Fitting a minibinder to a DUF6504 family protein

A tryptophan sits directly beside a second one in a loop of our target, a DUF6504 family protein from Rhodobacterales. Its broad ring offers both a surface for packing and a hydrogen bond donor.

The target sequence: MPRPLLLWRPEPVTAPDTPRPPRTFRWRGRDWQASAQTGPERIAPEWWLDDPDWRSGPRDYWRVDTDRGERLWLFYAHGGATSSGWFCQGSFA

The starting binder, 87 residues long: QPELTEEEKEMNKIYYEALKEGIKEAEKAKKEAKGKSKKTKEKIVKKLKKNFKKIAKKIYKEYAKYTDLADAVFAYYMEYKEEILNQ

A model of the two together, with the target as the first chain:
């Protein structure tokens, strides 16, 4: 059985502003290297209401295994009404 | 591990409680999918995705200030999707 995901509010990740998941990135003052990436799973606000309003834009969620042994939950925000970029929202225990 | 705020601790508590039923169904789906064709595994994964979507909708409606929590519940099926399709 997979372990529960630990969640926090999205935190910015320093990486190129592109939908391709970064091989290296900076987060929480540390440098990280991705060893494997699984995804994307695209989620948009109000996806369950069949509403075309993309105010915050879609998010592409990725599971990213790192060289530090942690598995991080990253997403690429396509922007919409907000800035685009990479974020980290949690970790797999 | 990242240190969580009190709000984030509450968010994780709600998230875990909401996932209990979804995890139970996902373990059944994983067992059912073992040894099946790729097409059958994909059908099982599609049904599982719908179940997690249903749970996420409940969270969104009940805990509107935690909209990211609903997204996290929905995305959690990705762990099982990978396991099912690769077994």
């Amino acid at each position: 059985m997979p372990r529960p995901l630990l969640l926090w509010r999205p935190e910015p990740v320093t990486a190129p502003d592109t939908p391709r998941p970064p091989r290296t990135f900076r987060w929480r003052g540390r440098d990280w290297q991705a060893s494997a990436q699984t995804g994307p799973e695209r989620i948009a606000p109000e996806w369950w209401l069949d509403d075309p309003d993309w105010r915050s834009g879609p998010r592409d969620y990725w599971r990213v295994d790192t060289d530090r042994g942690e598995r991080l939950w990253l997403f690429y925000a396509h922007g919409g009404a907000t800035s685009s970029g990479w974020f980290c929202q949690g970790s797999f225990a | 591990q990242p240190e969580l705020t009190e709000e984030e601790k509450e968010m994780n508590k709600i998230y875990y409680e909401a996932l209990k039923e979804g995890i139970k169904e996902a373990e059944k789906a994983k067992k059912e999918a073992k040894g099946k064709s790729k097409k059958t595994k994909e059908k099982i994964v599609k049904k599982l995705k719908k179940n997690f979507k249903k749970i996420a909708k409940k969270i969104y409606k009940e805990y509107a200030k935690y909209t990211d929590l609903a997204d996290a519940v929905f995305a959690y099926y990705m762990e099982y999707k990978e396991e099912i399709l690769n077994q």

A script chose edits to the binder, building each variant on the best design so far, called the parent. Every structure and outcome here reflects a computed view of the interface rather than a laboratory measurement.

The first variant changed glutamate 8 to valine in helix 1, plus aspartate 68 to glutamate, aspartate 71 to tyrosine and phenylalanine 74 to arginine in helix 3. The starting binder could not be placed reliably on the target. Together, the edits seemed to enhance predicted affinity greatly, and this became the parent. Tyr71 nestled among the target's Ile43, Pro45, Trp48, Arg59 and Tyr61, while Val8 met target Trp8. Glu68 and Arg74 formed salt bridges with target Arg59 and Glu41, respectively. A ring flanked by complementary charges plausibly anchored the helix, though no edit was tested alone.

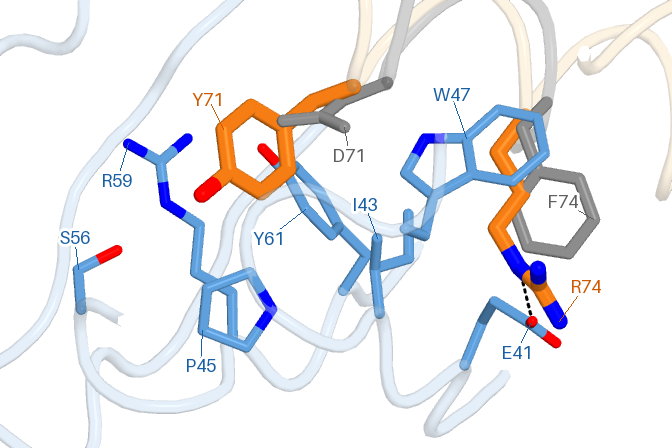
Aspartate 71 to tyrosine and phenylalanine 74 to arginine near target Glu41, Ile43 and Tyr61, with old side chains gray, new ones orange and target residues blue. Each close-up shows one of several predicted models, with close polar atoms joined by dashes; the text goes by what most predictions agree on, which may be fewer bonds.

Next came valine 8 to glycine and tyrosine 16 to aspartate. Val8 had rested on target Trp8, and Tyr16 had hydrogen-bonded to the backbone of target Leu5. Predicted binding was impaired. Gly8 only grazed target Leu7 and Asp16 found no stable partner, suggesting that these shorter residues could not bridge the gap.

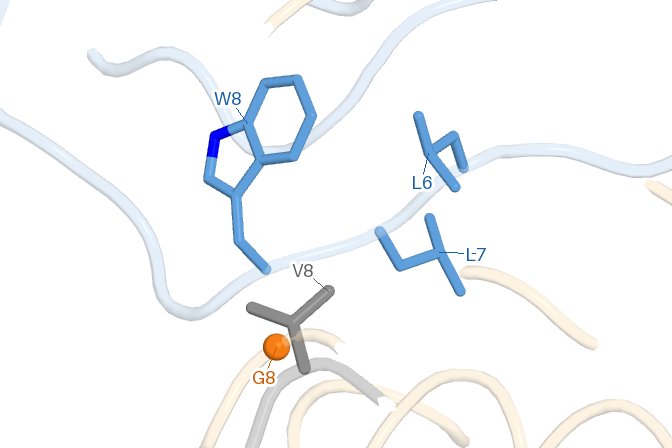
Valine 8 to glycine beside target Leu6, Leu7 and Trp8.

Methionine 11 to valine was paired with alanine 75 to isoleucine. Met11 had lain against target Trp8 and Arg9, and Ala75 against target Trp73. The modelled hold loosened. Ile75 still touched target Trp73, but Val11 met target Leu7 instead, and other contacts with target Arg9 fell away, which may explain the decline.

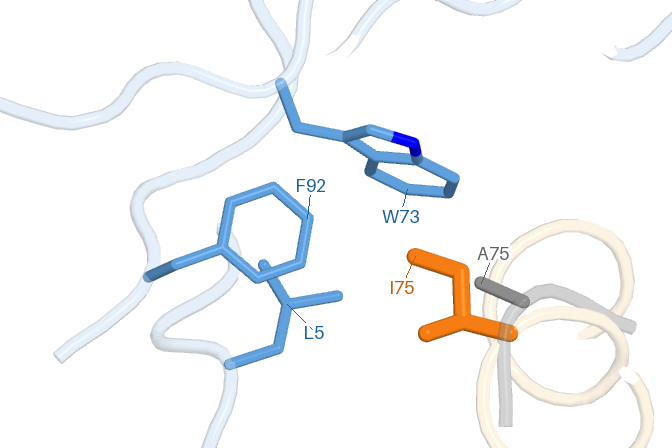
Alanine 75 to isoleucine near target Leu5, Trp73 and Phe92.

In helix 3, leucine 69 to lysine accompanied alanine 70 to valine. Leu69 had touched target Leu7, while Ala70 had met target Trp48 and made a backbone hydrogen bond to target Trp47. The pair sharply weakened predicted binding, leaving no reliable placement. A charge in a greasy spot, or crowding beside the tryptophans, could have been responsible.

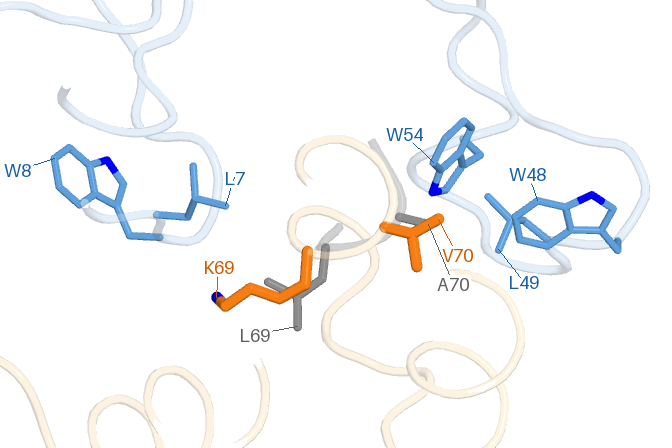
Leucine 69 to lysine and alanine 70 to valine near target Leu7 and Trp48.

Alanine 72 to serine and glutamate 82 to glutamine followed. Ala72 had sat against target Leu7 and Trp73, and Glu82 had formed a salt bridge with target Arg63. The variant performed worse than the parent in the prediction. Ser72 kept the same neighbours, but Gln82 lost the bridge. Either that loss or a hydroxyl among nonpolar groups may have hurt.

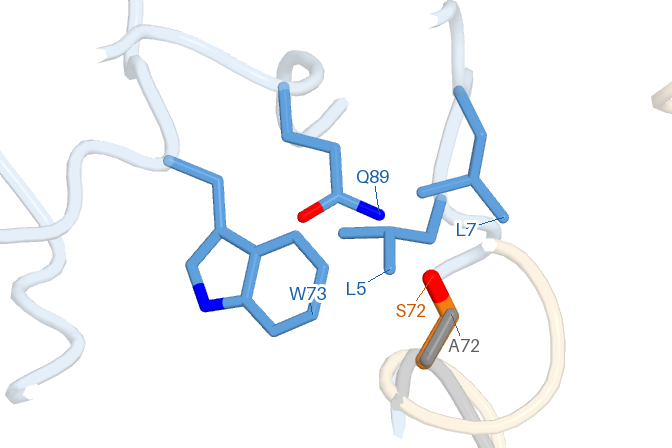
Alanine 72 to serine beside target Leu7 and Trp73.

Alanine 75 to methionine and methionine 78 to asparagine altered residues touching target Trp73 and Glu41, respectively. Grafting them onto the parent improved its predicted grip, and both were kept. Met75 reached target Leu5 as well as Trp73, and Asn78 hydrogen-bonded to target Glu41. Flexible methionine probably reached where isoleucine had not, while an amide suited the acidic neighbour.

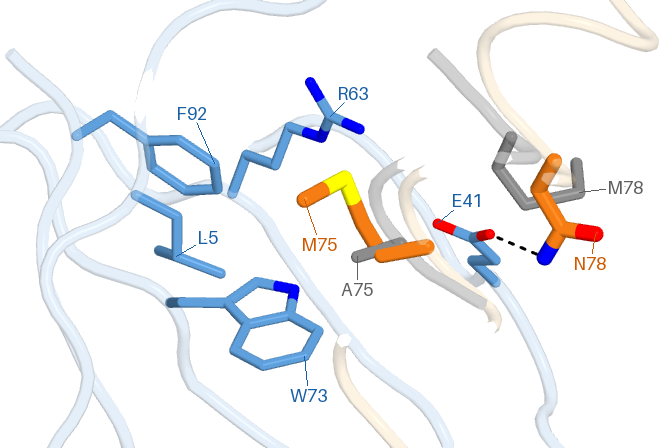
Alanine 75 to methionine and methionine 78 to asparagine near target Leu5, Glu41 and Trp73.

Another variant combined alanine 56 to leucine, in helix 2, with valine 73 to leucine. Both old residues had touched target Trp47, and Ala56 also target Trp48. The edits seemed to diminish predicted affinity. Leu56 retained only target Trp48, Leu73 made no lasting contact, and binder Lys57 lost its salt bridge to target Asp50. Larger side chains perhaps fitted this loop less well.

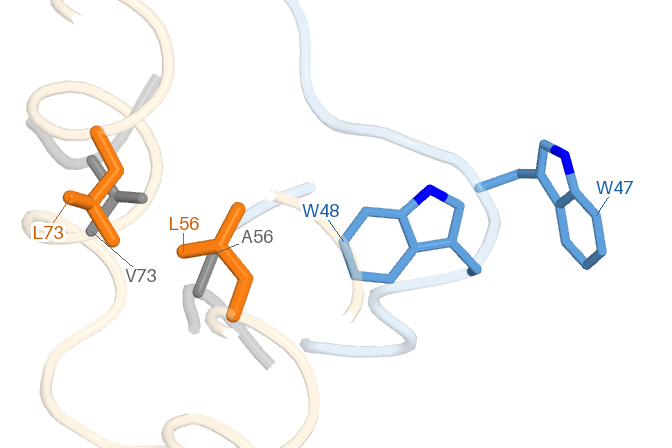
Alanine 56 to leucine and valine 73 to leucine beside target Trp47 and Trp48.

Lysine 30 to glutamate and tyrosine 76 to tryptophan involved the target's N-terminus, where Lys30 had brushed target Met1 and Tyr76 had leaned on target Pro2. Predicted binding was preserved, and the parent stayed. Trp76 met target Arg3 instead and Glu30 had no steady partner, apparently an even trade.

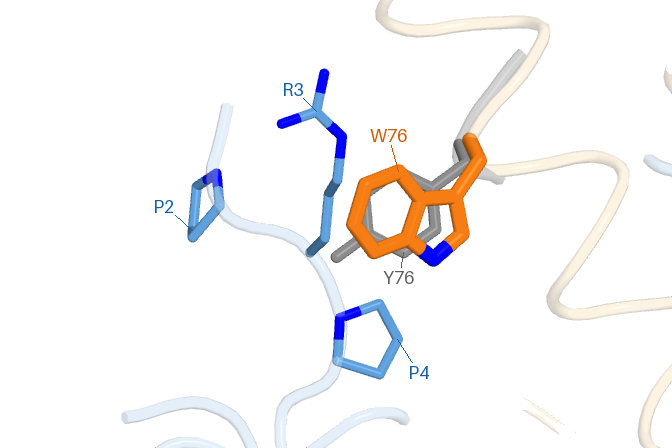
Tyrosine 76 to tryptophan near target Pro2, Arg3 and Pro4.

Tyrosine 60 to phenylalanine came with alanine 72 to isoleucine. Tyr60 had contacted target Trp48 and Leu49, and Ala72 target Leu7 and Trp73. The computed hold loosened. Phe60 kept its contacts, but Ile72 exchanged target Trp73 for Gln89, and binder Glu68 lost its backbone hydrogen bond to that glutamine. Extra bulk at 72 may have nudged the helix.

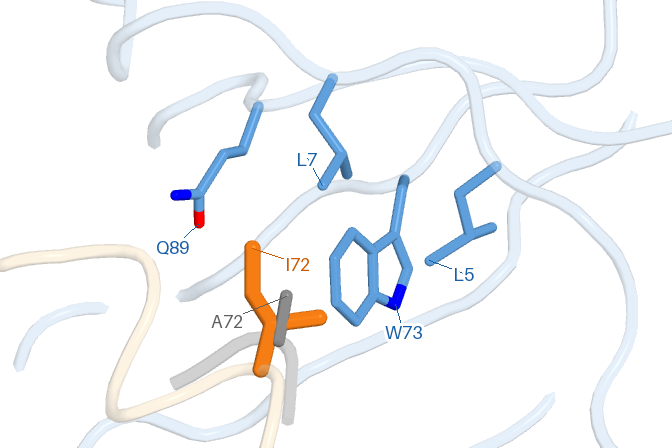
Alanine 72 to isoleucine among target Leu7, Trp73 and Gln89.

Then came glutamate 7 to arginine and threonine 67 to isoleucine. Glu7 had made a salt bridge with target Arg9, while Thr67 had skimmed target Trp48. The edits weakened predicted binding. Ile67 settled against that tryptophan, but Arg7 put a positive charge beside target Arg9, and binder Glu68 lost its bridge to target Arg59. Poorer charge pairing probably outweighed the added packing.

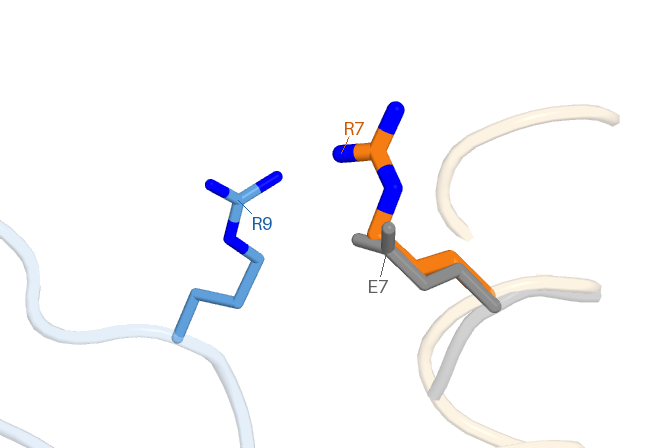
Glutamate 7 to arginine beside target Arg9.

Asparagine 12 to methionine was joined by leucine 69 to phenylalanine. Both old residues had touched target Leu7, with Asn12 also hydrogen-bonding to its backbone and contacting target Leu6. This variant was predicted to perform far worse than the parent. Met12 kept only target Leu6, and Phe69 reached target Trp8 while binder Met11 lost target Trp8 and Arg9. The missing hydrogen bond and crowding by the ring were both plausible causes.

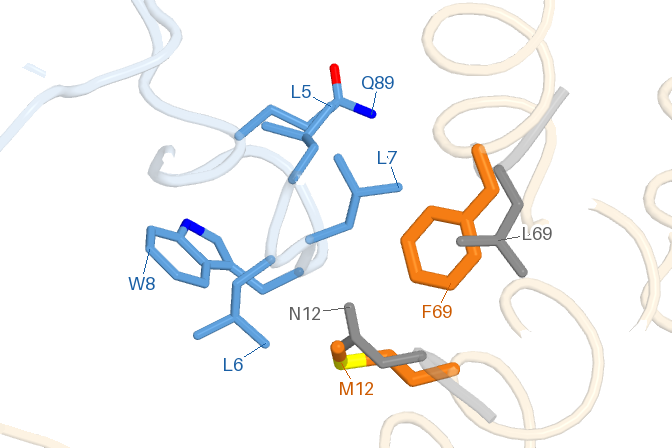
Asparagine 12 to methionine and leucine 69 to phenylalanine near target Leu6, Leu7 and Trp8.

Proline 2 to phenylalanine, in the binder's opening loop, came with tyrosine 60 to isoleucine. Binder Pro2 had scarcely reached target Arg28, and Tyr60 had rested on target Trp48 and Leu49. Adding these edits improved the parent's predicted grip, and both were carried forward. Phe2 lodged among the target's Trp8, Trp27, Trp32, Glu70, Leu72 and Ser91, while Ile60 kept target Trp48. Filling that aromatic pocket was the likelier benefit, though it was not isolated.

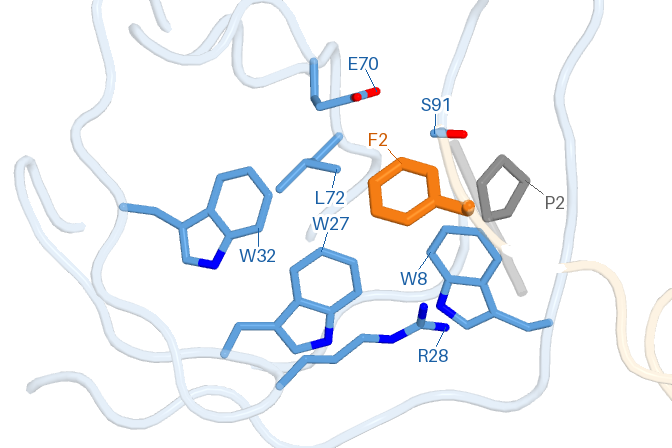
Proline 2 to phenylalanine among target Trp8, Trp27, Trp32 and Leu72.

The next variant changed glutamine 1 to glutamate, phenylalanine 2 to glutamate, glutamate 27 to aspartate and glutamate 68 to aspartate. Gln1's backbone had hydrogen-bonded to target Glu70, Phe2 had filled the pocket, Glu27 had grazed target Met1, and Glu68 had engaged target Pro10, Arg59 and Gln89. The combination seemed to diminish computed affinity. Asp68 preserved its contacts, but the other edited residues held none. Acids presumably suited neither the pocket's rings nor its glutamate.

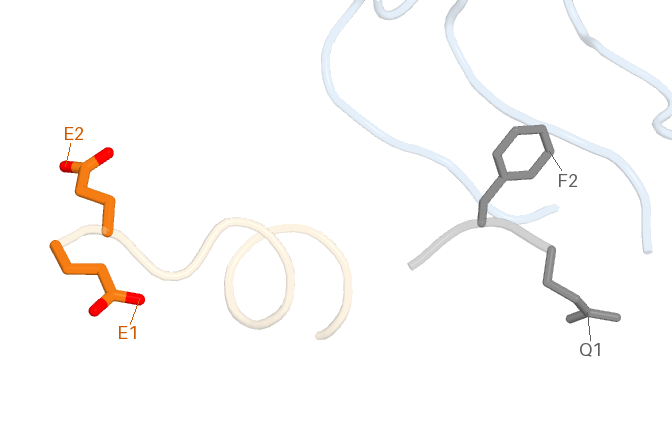
Glutamine 1 to glutamate and phenylalanine 2 to glutamate, with the old binder overlaid on the new pose and no target residue near enough to draw.

Glutamate 68 to methionine and arginine 74 to tryptophan replaced charged residues. Glu68 had paired with target Arg59, while Arg74 by now simply lay against target Ile43 and Trp47. Modelled binding was impaired. Trp74 kept that packing and hydrogen-bonded to target Glu41, and Met68 touched target Arg9 and Pro10 without the salt bridge. Some contacts elsewhere also slipped, leaving the cause unclear.

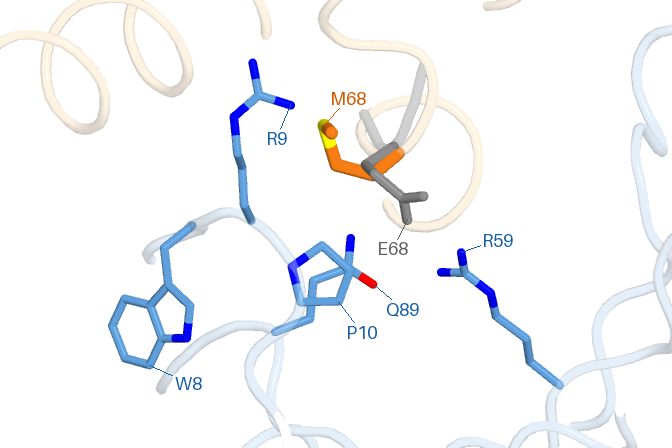
Glutamate 68 to methionine near target Arg9, Pro10, Arg59 and Gln89.

Phenylalanine 2 to tyrosine was combined with glutamate 68 to alanine, leucine 69 to valine and tyrosine 80 to leucine. Phe2 and Glu68 had held their pocket and salt bridge, Leu69 had only brushed target Leu7, and Tyr80 had covered target Met1 and Pro2. The predicted hold was essentially unchanged, so the parent stayed. Tyr2 remained against target Trp8 and hydrogen-bonded to target Glu70. Ala68 touched only target Gln89, Val69 still skimmed target Leu7, and Leu80 lost contact. Either the lost interactions were dispensable or the gains offset them.

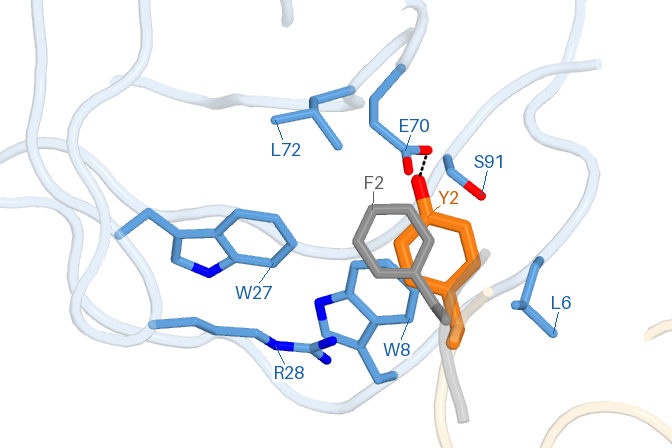
Phenylalanine 2 to tyrosine near target Leu6, Trp8, Glu70 and Ser91.

Another variant changed glutamate 7 to aspartate, lysine 30 to glutamine, threonine 67 to lysine and tyrosine 71 to arginine. Glu7 had paired with target Arg9, Lys30 and Thr67 had grazed target Met1 and Trp48, and Tyr71 had sat between the target's tryptophan loop and strands. The edits greatly weakened predicted binding. Asp7 kept its bridge, and positions 30 and 67 stayed peripheral. Arg71 gained a bridge to target Glu46, but lost target Ile43 and Tyr61 and approached the positive target Arg59, making it the likeliest cause.

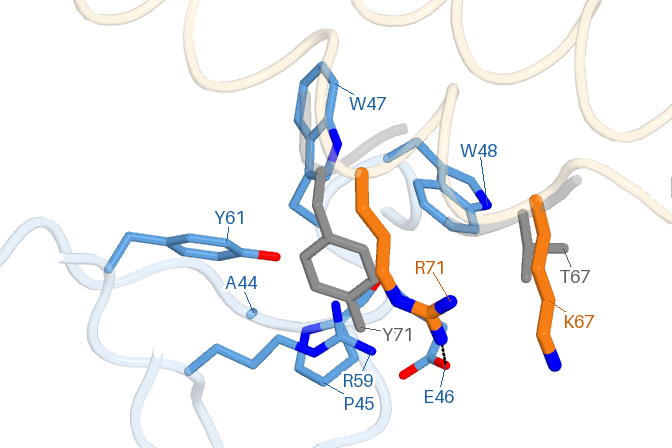
Tyrosine 71 to arginine and threonine 67 to lysine near target Glu46, Trp48, Arg59 and Tyr61.

The best design, predicted to bind far better than the start, carried Phe2, Val8, Ile60, Glu68, Tyr71, Arg74, Met75 and Asn78.

Its sequence: QFELTEEVKEMNKIYYEALKEGIKEAEKAKKEAKGKSKKTKEKIVKKLKKNFKKIAKKIIKEYAKYTELAYAVRMYYNEYKEEILNQ

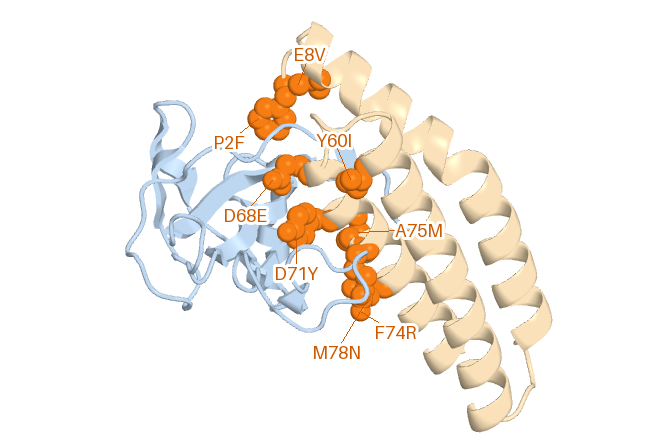
The final complex, with the target pale blue, the binder pale orange and side chains that differ from the start as orange spheres.

For this target, the predictions favored aromatic anchors: tyrosine at binder position 71, against target Ile43, Trp48 and Tyr61, and phenylalanine or tyrosine at position 2, beside target Trp8. Along the target's stretch from Leu5 to Arg9, they favored a binder with an acid at 7, methionine at 11 and hydrogen-bonding side chains at 12 and 16. Helix 3 did best with methionine at 75 and asparagine at 78 together, while its glutamate at 68 complemented target Arg59 but appeared replaceable.

Because edits always came in groups, the cautions remain inferences. The predictions favored keeping binder positions 56, 70 and 72 as alanine, 73 as valine and 69 modest and aliphatic. They argued against putting charge at either aromatic anchor, or a positive side chain beside target Arg9 or Arg59.